# Designing a minibinder for a DUF2383 domain-containing protein

The target is a DUF2383 domain-containing protein, with this sequence: MDKNEALIQEVYKNTKMGGDSIIDLIDRANDPKFRSEMTSELESYRRFSEEASRRLQERGLKPTELTATAKMGAKLGMAFNTLLDTTTSHLAELMINGATMGIIDLEKKLNDGTYSCDAKNLAEDVLKFEKSTVERLGEFL

The starting binder is: MTKREKLEELIEKIIDKVDEHLDDDNVDMLKSFAYQLVDQAVNGDQIDYLYDILEDILEDVEEEIEEQ

Predicted structure:
Amino acid sequence: MDKNEALIQEVYKNTKMGGDSIIDLIDRANDPKFRSEMTSELESYRRFSEEASRRLQERGLKPTELTATAKMGAKLGMAFNTLLDTTTSHLAELMINGATMGIIDLEKKLNDGTYSCDAKNLAEDVLKFEKSTVERLGEFL
Amino acid sequence: MTKREKLEELIEKIIDKVDEHLDDDNVDMLKSFAYQLVDQAVNGDQIDYLYDILEDILEDVEEEIEEQ
Repeated sequence: MDKNEALIQEVYKNTKMGGDSIIDLIDRANDPKFRSEMTSELESYRRFSEEASRRLQERGLKPTELTATAKMGAKLGMAFNTLLDTTTSHLAELMINGATMGIIDLEKKLNDGTYSCDAKNLAEDVLKFEKSTVERLGEFL
Repeated sequence: MTKREKLEELIEKIIDKVDEHLDDDNVDMLKSFAYQLVDQAVNGDQIDYLYDILEDILEDVEEEIEEQ
């Protein structure tokens, strides 16, 4: 697999998981300011995953989706963490942890090789977004 | 049928589809984890929430099967 294609696929996976996590959590969130932040983040994650998907399609590729069993594991893990505690502080902590994991995954991928400017810039835009997300979510802890 | 039995029936439906169509090595671990969450949901009065999660999982499984 082309390293640039692999980076774009990692961006898709990272941002798709971020958006899906928000969809899974938003019905548990009660604070209007926190829900507004979640909605804004969801919109941004969707824009990034759609852009990554579009770039893959231009290359004649499809986004690599998580398997249904991987998605099952992620959803059960999220259920485990939110079954009894849906305080705003706890939900923000979960989202910070998820964004941080996404940051780490992308940084590791970027460090693994040399990329075209187009692919690298997309990944760096997502990193900037996720780092700013961690900062904004700190207010809700 | 009790709410617990509805959860368990949905888990079994998901696992049966995975076993029949997807052949994933992790299915037994995921089944065990899901049943553990049933116990917690019953004790914590969160049955409807877990049910919604399991329906989302079933949808993901059915979508993957359709793409084969």

All structures here are computed, and every statement about binding is a prediction drawn from a modeled interface, not a measurement.

1. What does G44H/Q46E do to the starting binder, whose Gly44 in helix 2 only grazes target Leu84, and whose Gln46 in helix 3 hydrogen-bonds to target Arg28 and rests against Leu83? The pair is predicted to boost binding, and this design becomes the current lead. His44 now lies against Leu84, and Glu46 forms a salt bridge with Arg28 while keeping Leu83, although binder Gln40 leaves target Phe80. Both the added surface and the charge pairing may help, and this trial cannot separate them.

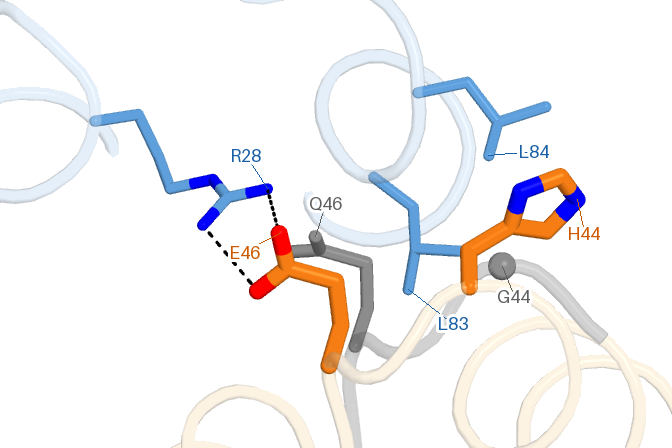
G44H/Q46E with target Arg28, Leu83 and Leu84, showing old side chains in gray, new ones in orange and target residues in blue. These views use one predicted model apiece and draw its polar contacts as dashes; some don't hold up in repeat predictions, and the text doesn't count them.

2. The binder's loop residue Asp24 hydrogen-bonds to target Thr69, while its Tyr49 in helix 3 hydrogen-bonds to target Thr82 and touches Arg28, Ala79 and Leu83, so how does D24S/Y49F fare? It brings a large predicted loss. Ser24 makes no lasting contact, and Phe49 keeps the ring's packing but lacks the hydroxyl for Thr82. Binder Ala34 and Val61 also lose their contacts. The missing hydrogen bonds are a likely cause, though neither replacement is tested alone.

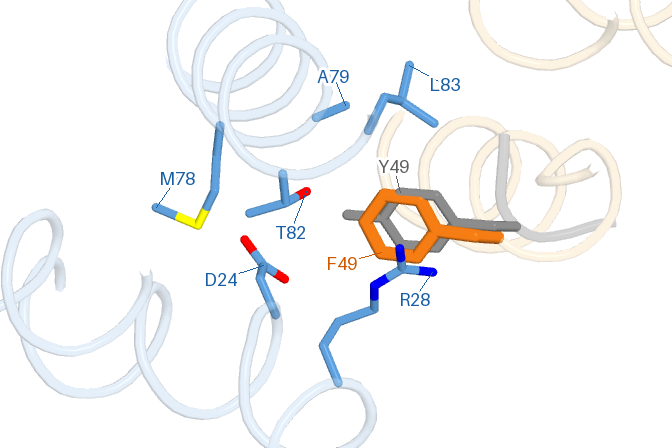
Y49F with target Asp24, Arg28, Ala79, Thr82 and Leu83.

3. What follows from H44Y/D56E, given that binder His44 meets target Leu84 and Asp56 in helix 3 leans on target Lys75? These replacements are predicted to diminish binding, so the current lead stands. Tyr44 still touches Leu84. Glu56 gains a salt bridge with Lys75 but also comes close to the target's own Asp24. Repulsion between the acids may outweigh the new bridge, or tyrosine may suit position 44 less well.

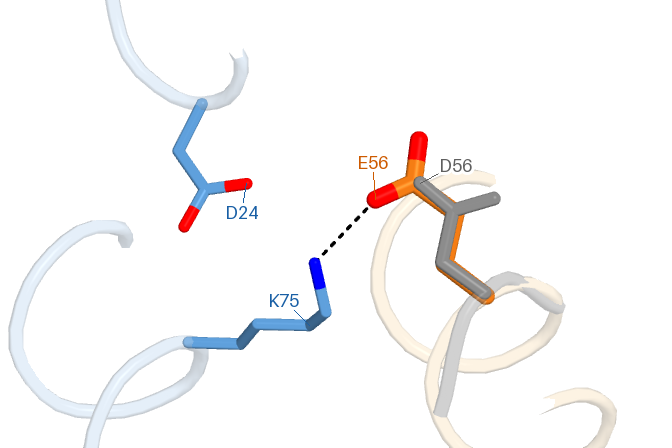
D56E with target Asp24 and Lys75.

4. Binder Asp60 in helix 3 sits against target Lys71, so what happens with D60Q? The predicted loss is large, and the binder can no longer be placed reliably on the target. Glutamine is longer than aspartate and uncharged, which suggests that a short acid suits this spot near lysine, even though the current lead shows no salt bridge there.

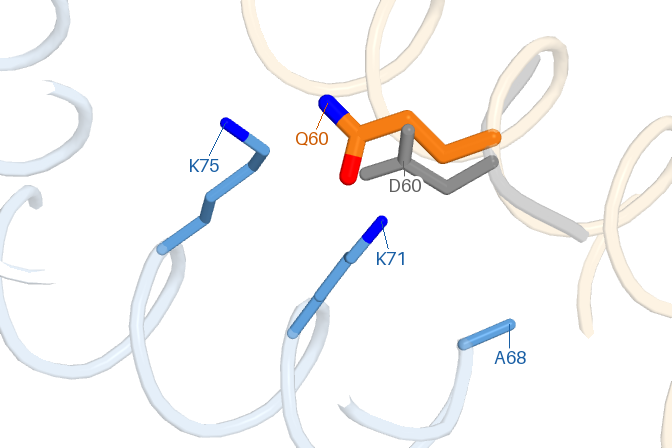
D60Q laid onto the earlier design's pose, with target Ala68, Lys71 and Lys75.

5. How does the binder respond to F33M in helix 2, where its Phe33 covers target Leu76, Gly77 and Phe80? Predicted binding is essentially unchanged, and the replacement is not kept. Met33 reaches only Leu76, and helix 3 gives up some packing, including that of binder Val61 against target Ala68. A flexible hydrophobic chain may be an adequate substitute for the ring, but the contacts do not explain why the thinner interface costs so little.

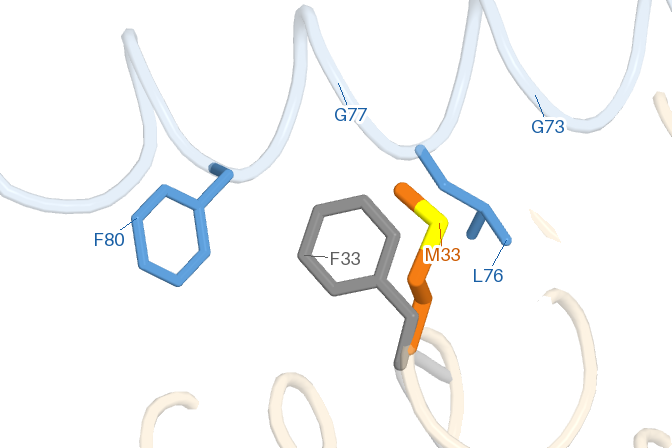
F33M with target Gly73, Leu76, Gly77 and Phe80.

6. In binder helix 3, Glu46 pairs with target Arg28 and touches Leu83, while Leu50 has no consistent target partner, so what comes of E46Q/L50A? The combination is predicted to diminish binding sharply, leaving no dependable model of the complex. Glutamine cannot form the salt bridge, yet the starting design docks with Gln46. That casts suspicion on Ala50, which might weaken the binder's internal packing, although its effect is not isolated.

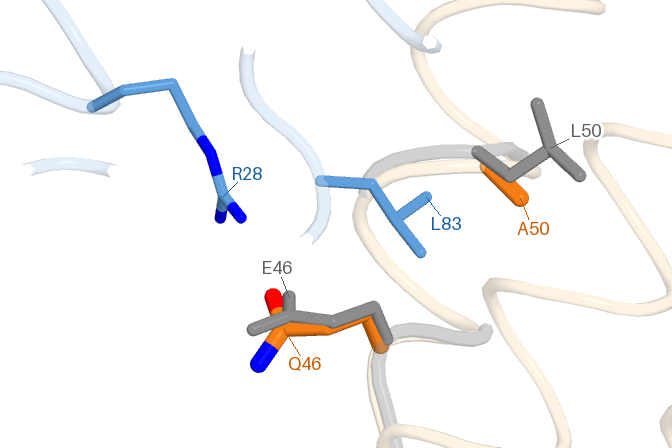
E46Q/L50A overlaid on the earlier design's pose, with target Arg28 and Leu83.

7. What is the effect of L22F/E64D, when binder Leu22 in helix 1 just brushes target Ala68, and Glu64 in helix 3 lies along target Thr67 and Ala68 and hydrogen-bonds to the Ala68 backbone? A large predicted loss follows, and the binder's position becomes uncertain. Aspartate keeps the charge but may be too short to reach the backbone, and the bulkier Phe22 could crowd its neighbors. Either replacement might be responsible.

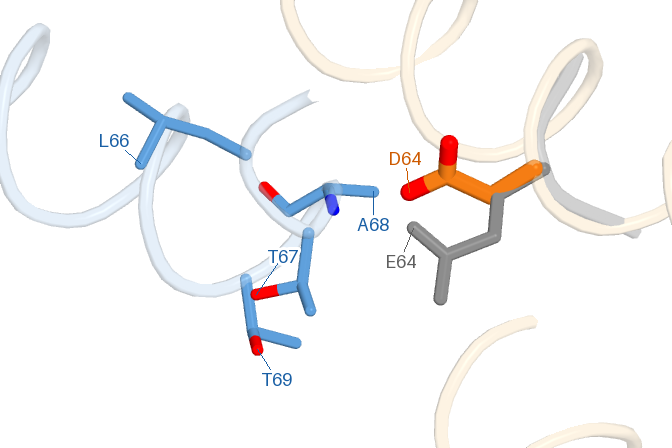
E64D set onto the earlier design's pose, with target Leu66, Thr67, Ala68 and Thr69.

8. What does D60W do at the spot in helix 3 where binder Asp60 meets target Lys71? It is predicted to diminish binding greatly, and no convincing bound arrangement emerges. Tryptophan, like glutamine, removes the negative charge and enlarges the side chain. Both results fit a preference for a small acid here, without showing whether size or charge matters more.

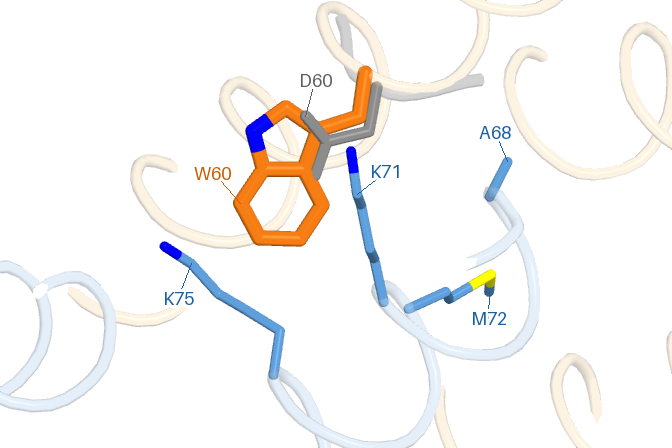
D60W with target Ala68, Lys71, Met72 and Lys75.

9. With binder Ile14 in helix 1 touching target Met72, and Glu46 engaging target Arg28 and Leu83, how does I14V/E46Y compare with the current lead? The result is a predicted loss. Val14 retains Met72, while Tyr46 touches target Ala79 and Leu83 and hydrogen-bonds to the Ala79 backbone. However, the salt bridge disappears, as do binder Tyr49's bond to target Thr82 and the packing of binder His44 and Asp56. The ring probably unsettles more than it adds, though Val14 may contribute.

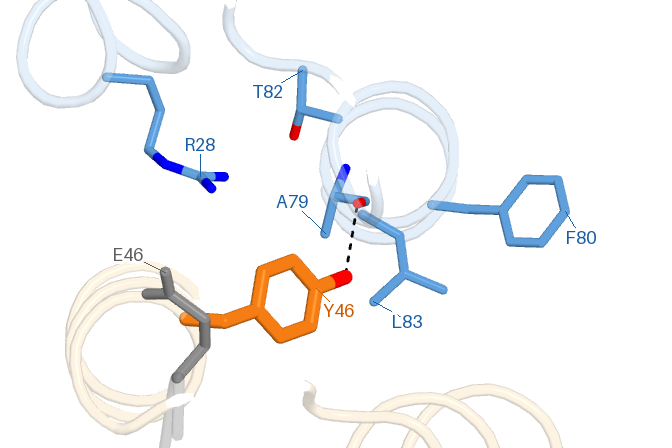
E46Y with target Arg28, Ala79, Phe80, Thr82 and Leu83.

10. Binder Glu64 rests on target Thr67 and Ala68 and bonds to the latter's backbone, so what does the charge reversal E64K bring? It brings a large predicted loss. The binder docks differently, with Lys64 against target Leu84, Asp85 and His90 and in a salt bridge with Asp85. A lysine side chain cannot accept a hydrogen bond from a backbone amide, so the original arrangement has plausibly lost an anchor that the new bridge does not make up for.

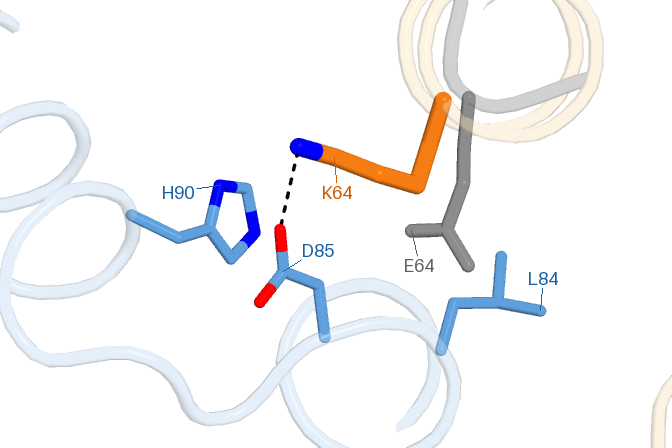
E64K with target Leu84, Asp85 and His90, the old binder laid onto the new pose.

11. How does L37P/I57K turn out, where binder Leu37 in helix 2 contacts target Leu76 and Phe80, and Ile57 in helix 3 nestles among target Met72, Lys75 and Leu76? The predicted loss is severe, with no trustworthy placement of the binder. Proline tends to break helices, and lysine puts a charge into a largely hydrophobic patch beside another lysine. Either could be enough to disrupt the center of the interface.

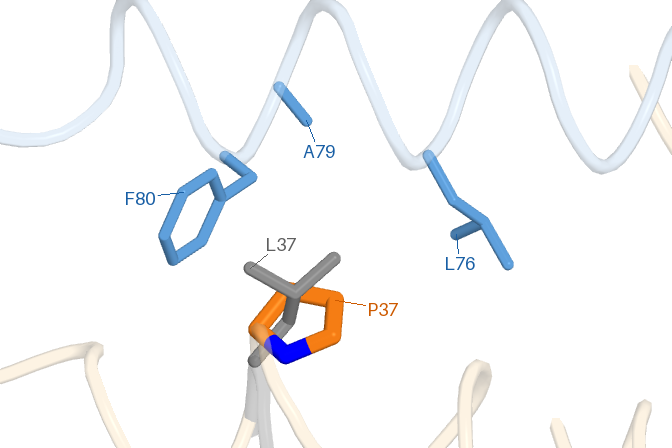
L37P superimposed on the earlier design's pose, with target Leu76, Ala79 and Phe80.

12. What about V18T/I57H, which alters binder Val18 in helix 1, next to target Thr69, along with Ile57, next to target Met72, Lys75 and Leu76? This pair is predicted to diminish binding steeply, and the docking is left unresolved. Both replacements make hydrophobic positions more polar. Together with the previous trial, this hints that position 57 needs a nonpolar side chain, though each trial also carries another replacement.

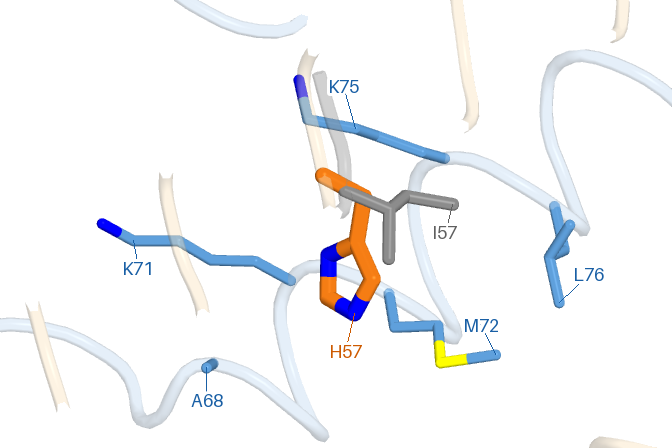
I57H laid onto the earlier design's pose, with target Met72, Lys75 and Leu76.

13. Binder Ile53 in helix 3 lies against target Lys75, so what happens when I53V shortens it by one carbon? The replacement is predicted to boost binding, and it joins G44H/Q46E in the current lead. Val53 keeps Lys75 and also meets target Ala79. The smaller branched side chain may let the helices settle together more snugly.

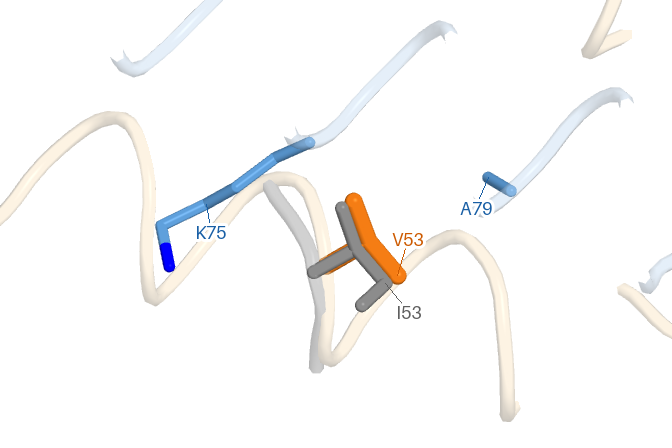
I53V with target Lys75 and Ala79.

14. In the current lead, Gln40 in helix 2 touches target Leu83 and Asp56 touches target Lys75, so what does Q40A/D56S change? Predicted binding stays about level, and neither replacement is carried forward. Ala40 scarcely reaches Leu83, while Ser56 remains against Lys75 and hydrogen-bonds to it. Both positions may be tolerant, or the new bond may offset the reduced packing.

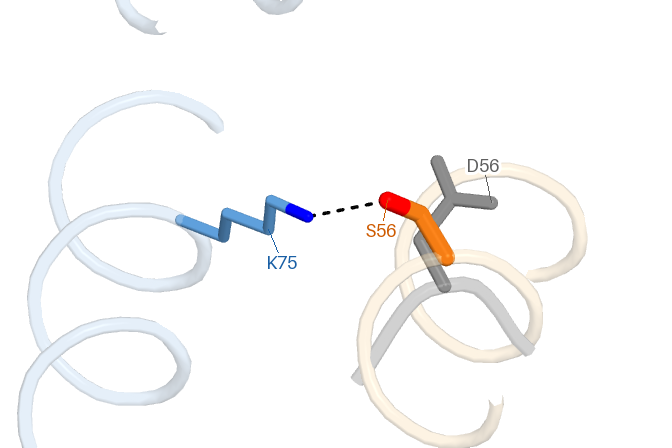
D56S with target Lys75.

15. What results from E64N, given binder Glu64's contact with target Thr67 and its hydrogen bond to the Ala68 backbone? There is a large predicted loss, and the model settles on no clear binding mode. Asparagine is both shorter and neutral. Read alongside the aspartate and lysine variants, this suggests that the site favors glutamate's combination of reach and negative charge.

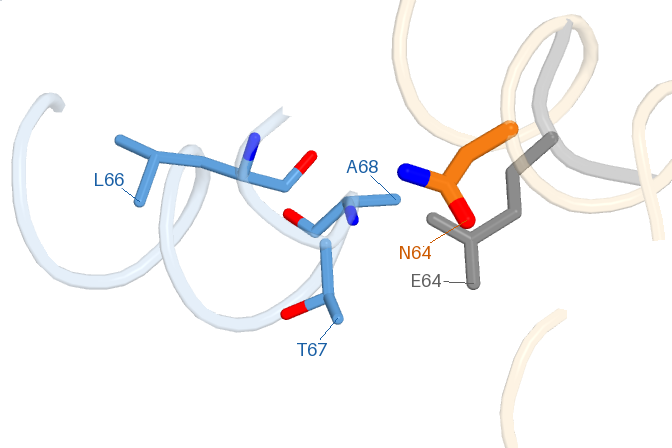
E64N overlaid on the earlier design's pose, with target Leu66, Thr67 and Ala68.

16. How does F33L/A41F play out in binder helix 2, where Phe33 spans target Leu76, Gly77 and Phe80 and Ala41 lightly skims target Leu83? It is predicted to diminish binding heavily, so the current lead remains. Leu33 holds only Phe80. Phe41 presses against Leu83, but binder Glu46 loses that residue and His44 loses target Leu84. Since methionine is tolerated at position 33, crowding by Phe41 is a reasonable suspect, though leucine may also fit poorly.

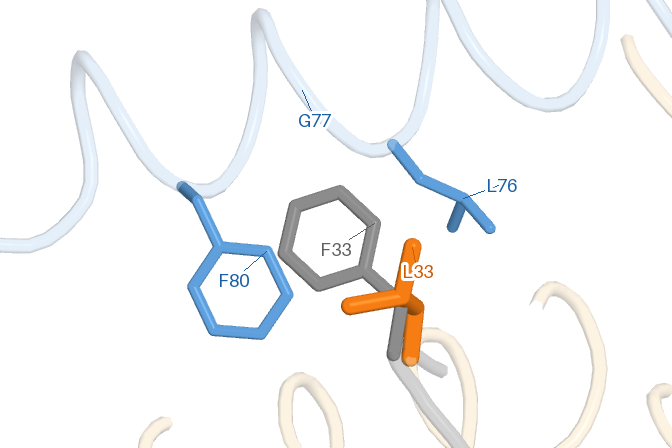
F33L with target Leu76, Gly77 and Phe80.

The best design overall comes from trial 13 and carries G44H/Q46E/I53V. It shows a large predicted gain over the start, and its interface is modeled with confidence.

Its sequence is: MTKREKLEELIEKIIDKVDEHLDDDNVDMLKSFAYQLVDQAVNHDEIDYLYDVLEDILEDVEEEIEEQ

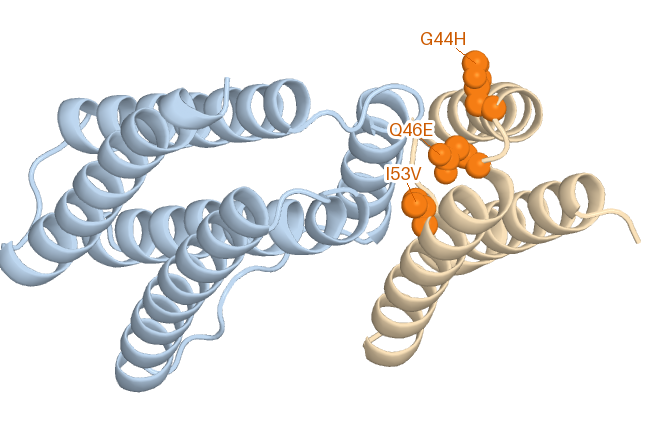
The whole final complex, with the target in pale blue, the binder in pale orange and the side chains changed by G44H/Q46E/I53V as orange spheres.

The predictions favor a binder that lays intact helices, with a nonpolar face, over target Met72, Leu76, Ala79 and Phe80. Binder Ile14, Leu30, Phe33, Ala34, Leu37, Val53 and Ile57 supply that face. Valine is preferred to isoleucine at position 53, and position 33 accepts methionine about as well as phenylalanine.

Around this center, the models favor well-placed polar groups. At one end, binder Glu46 pairs with target Arg28, Tyr49 offers its hydroxyl to target Thr82, and His44 covers target Leu84. At the other, binder Glu64 reaches the backbone of target Ala68, Asp60 sits by target Lys71, and binder Asp24 bonds to target Thr69. Among these, the case is firmest for a short acid at position 60 and a longer one at 64, where single replacements bring large predicted losses.

The predictions argue against replacing those acids and, less certainly because the replacements come in pairs, against proline at binder position 37, polar residues at 57, bulky rings at 41 or 46, and trimming Leu50. They also give no reason to chase a new salt bridge or hydrogen bond if it brings like charges together or displaces the contacts already holding the binder in place.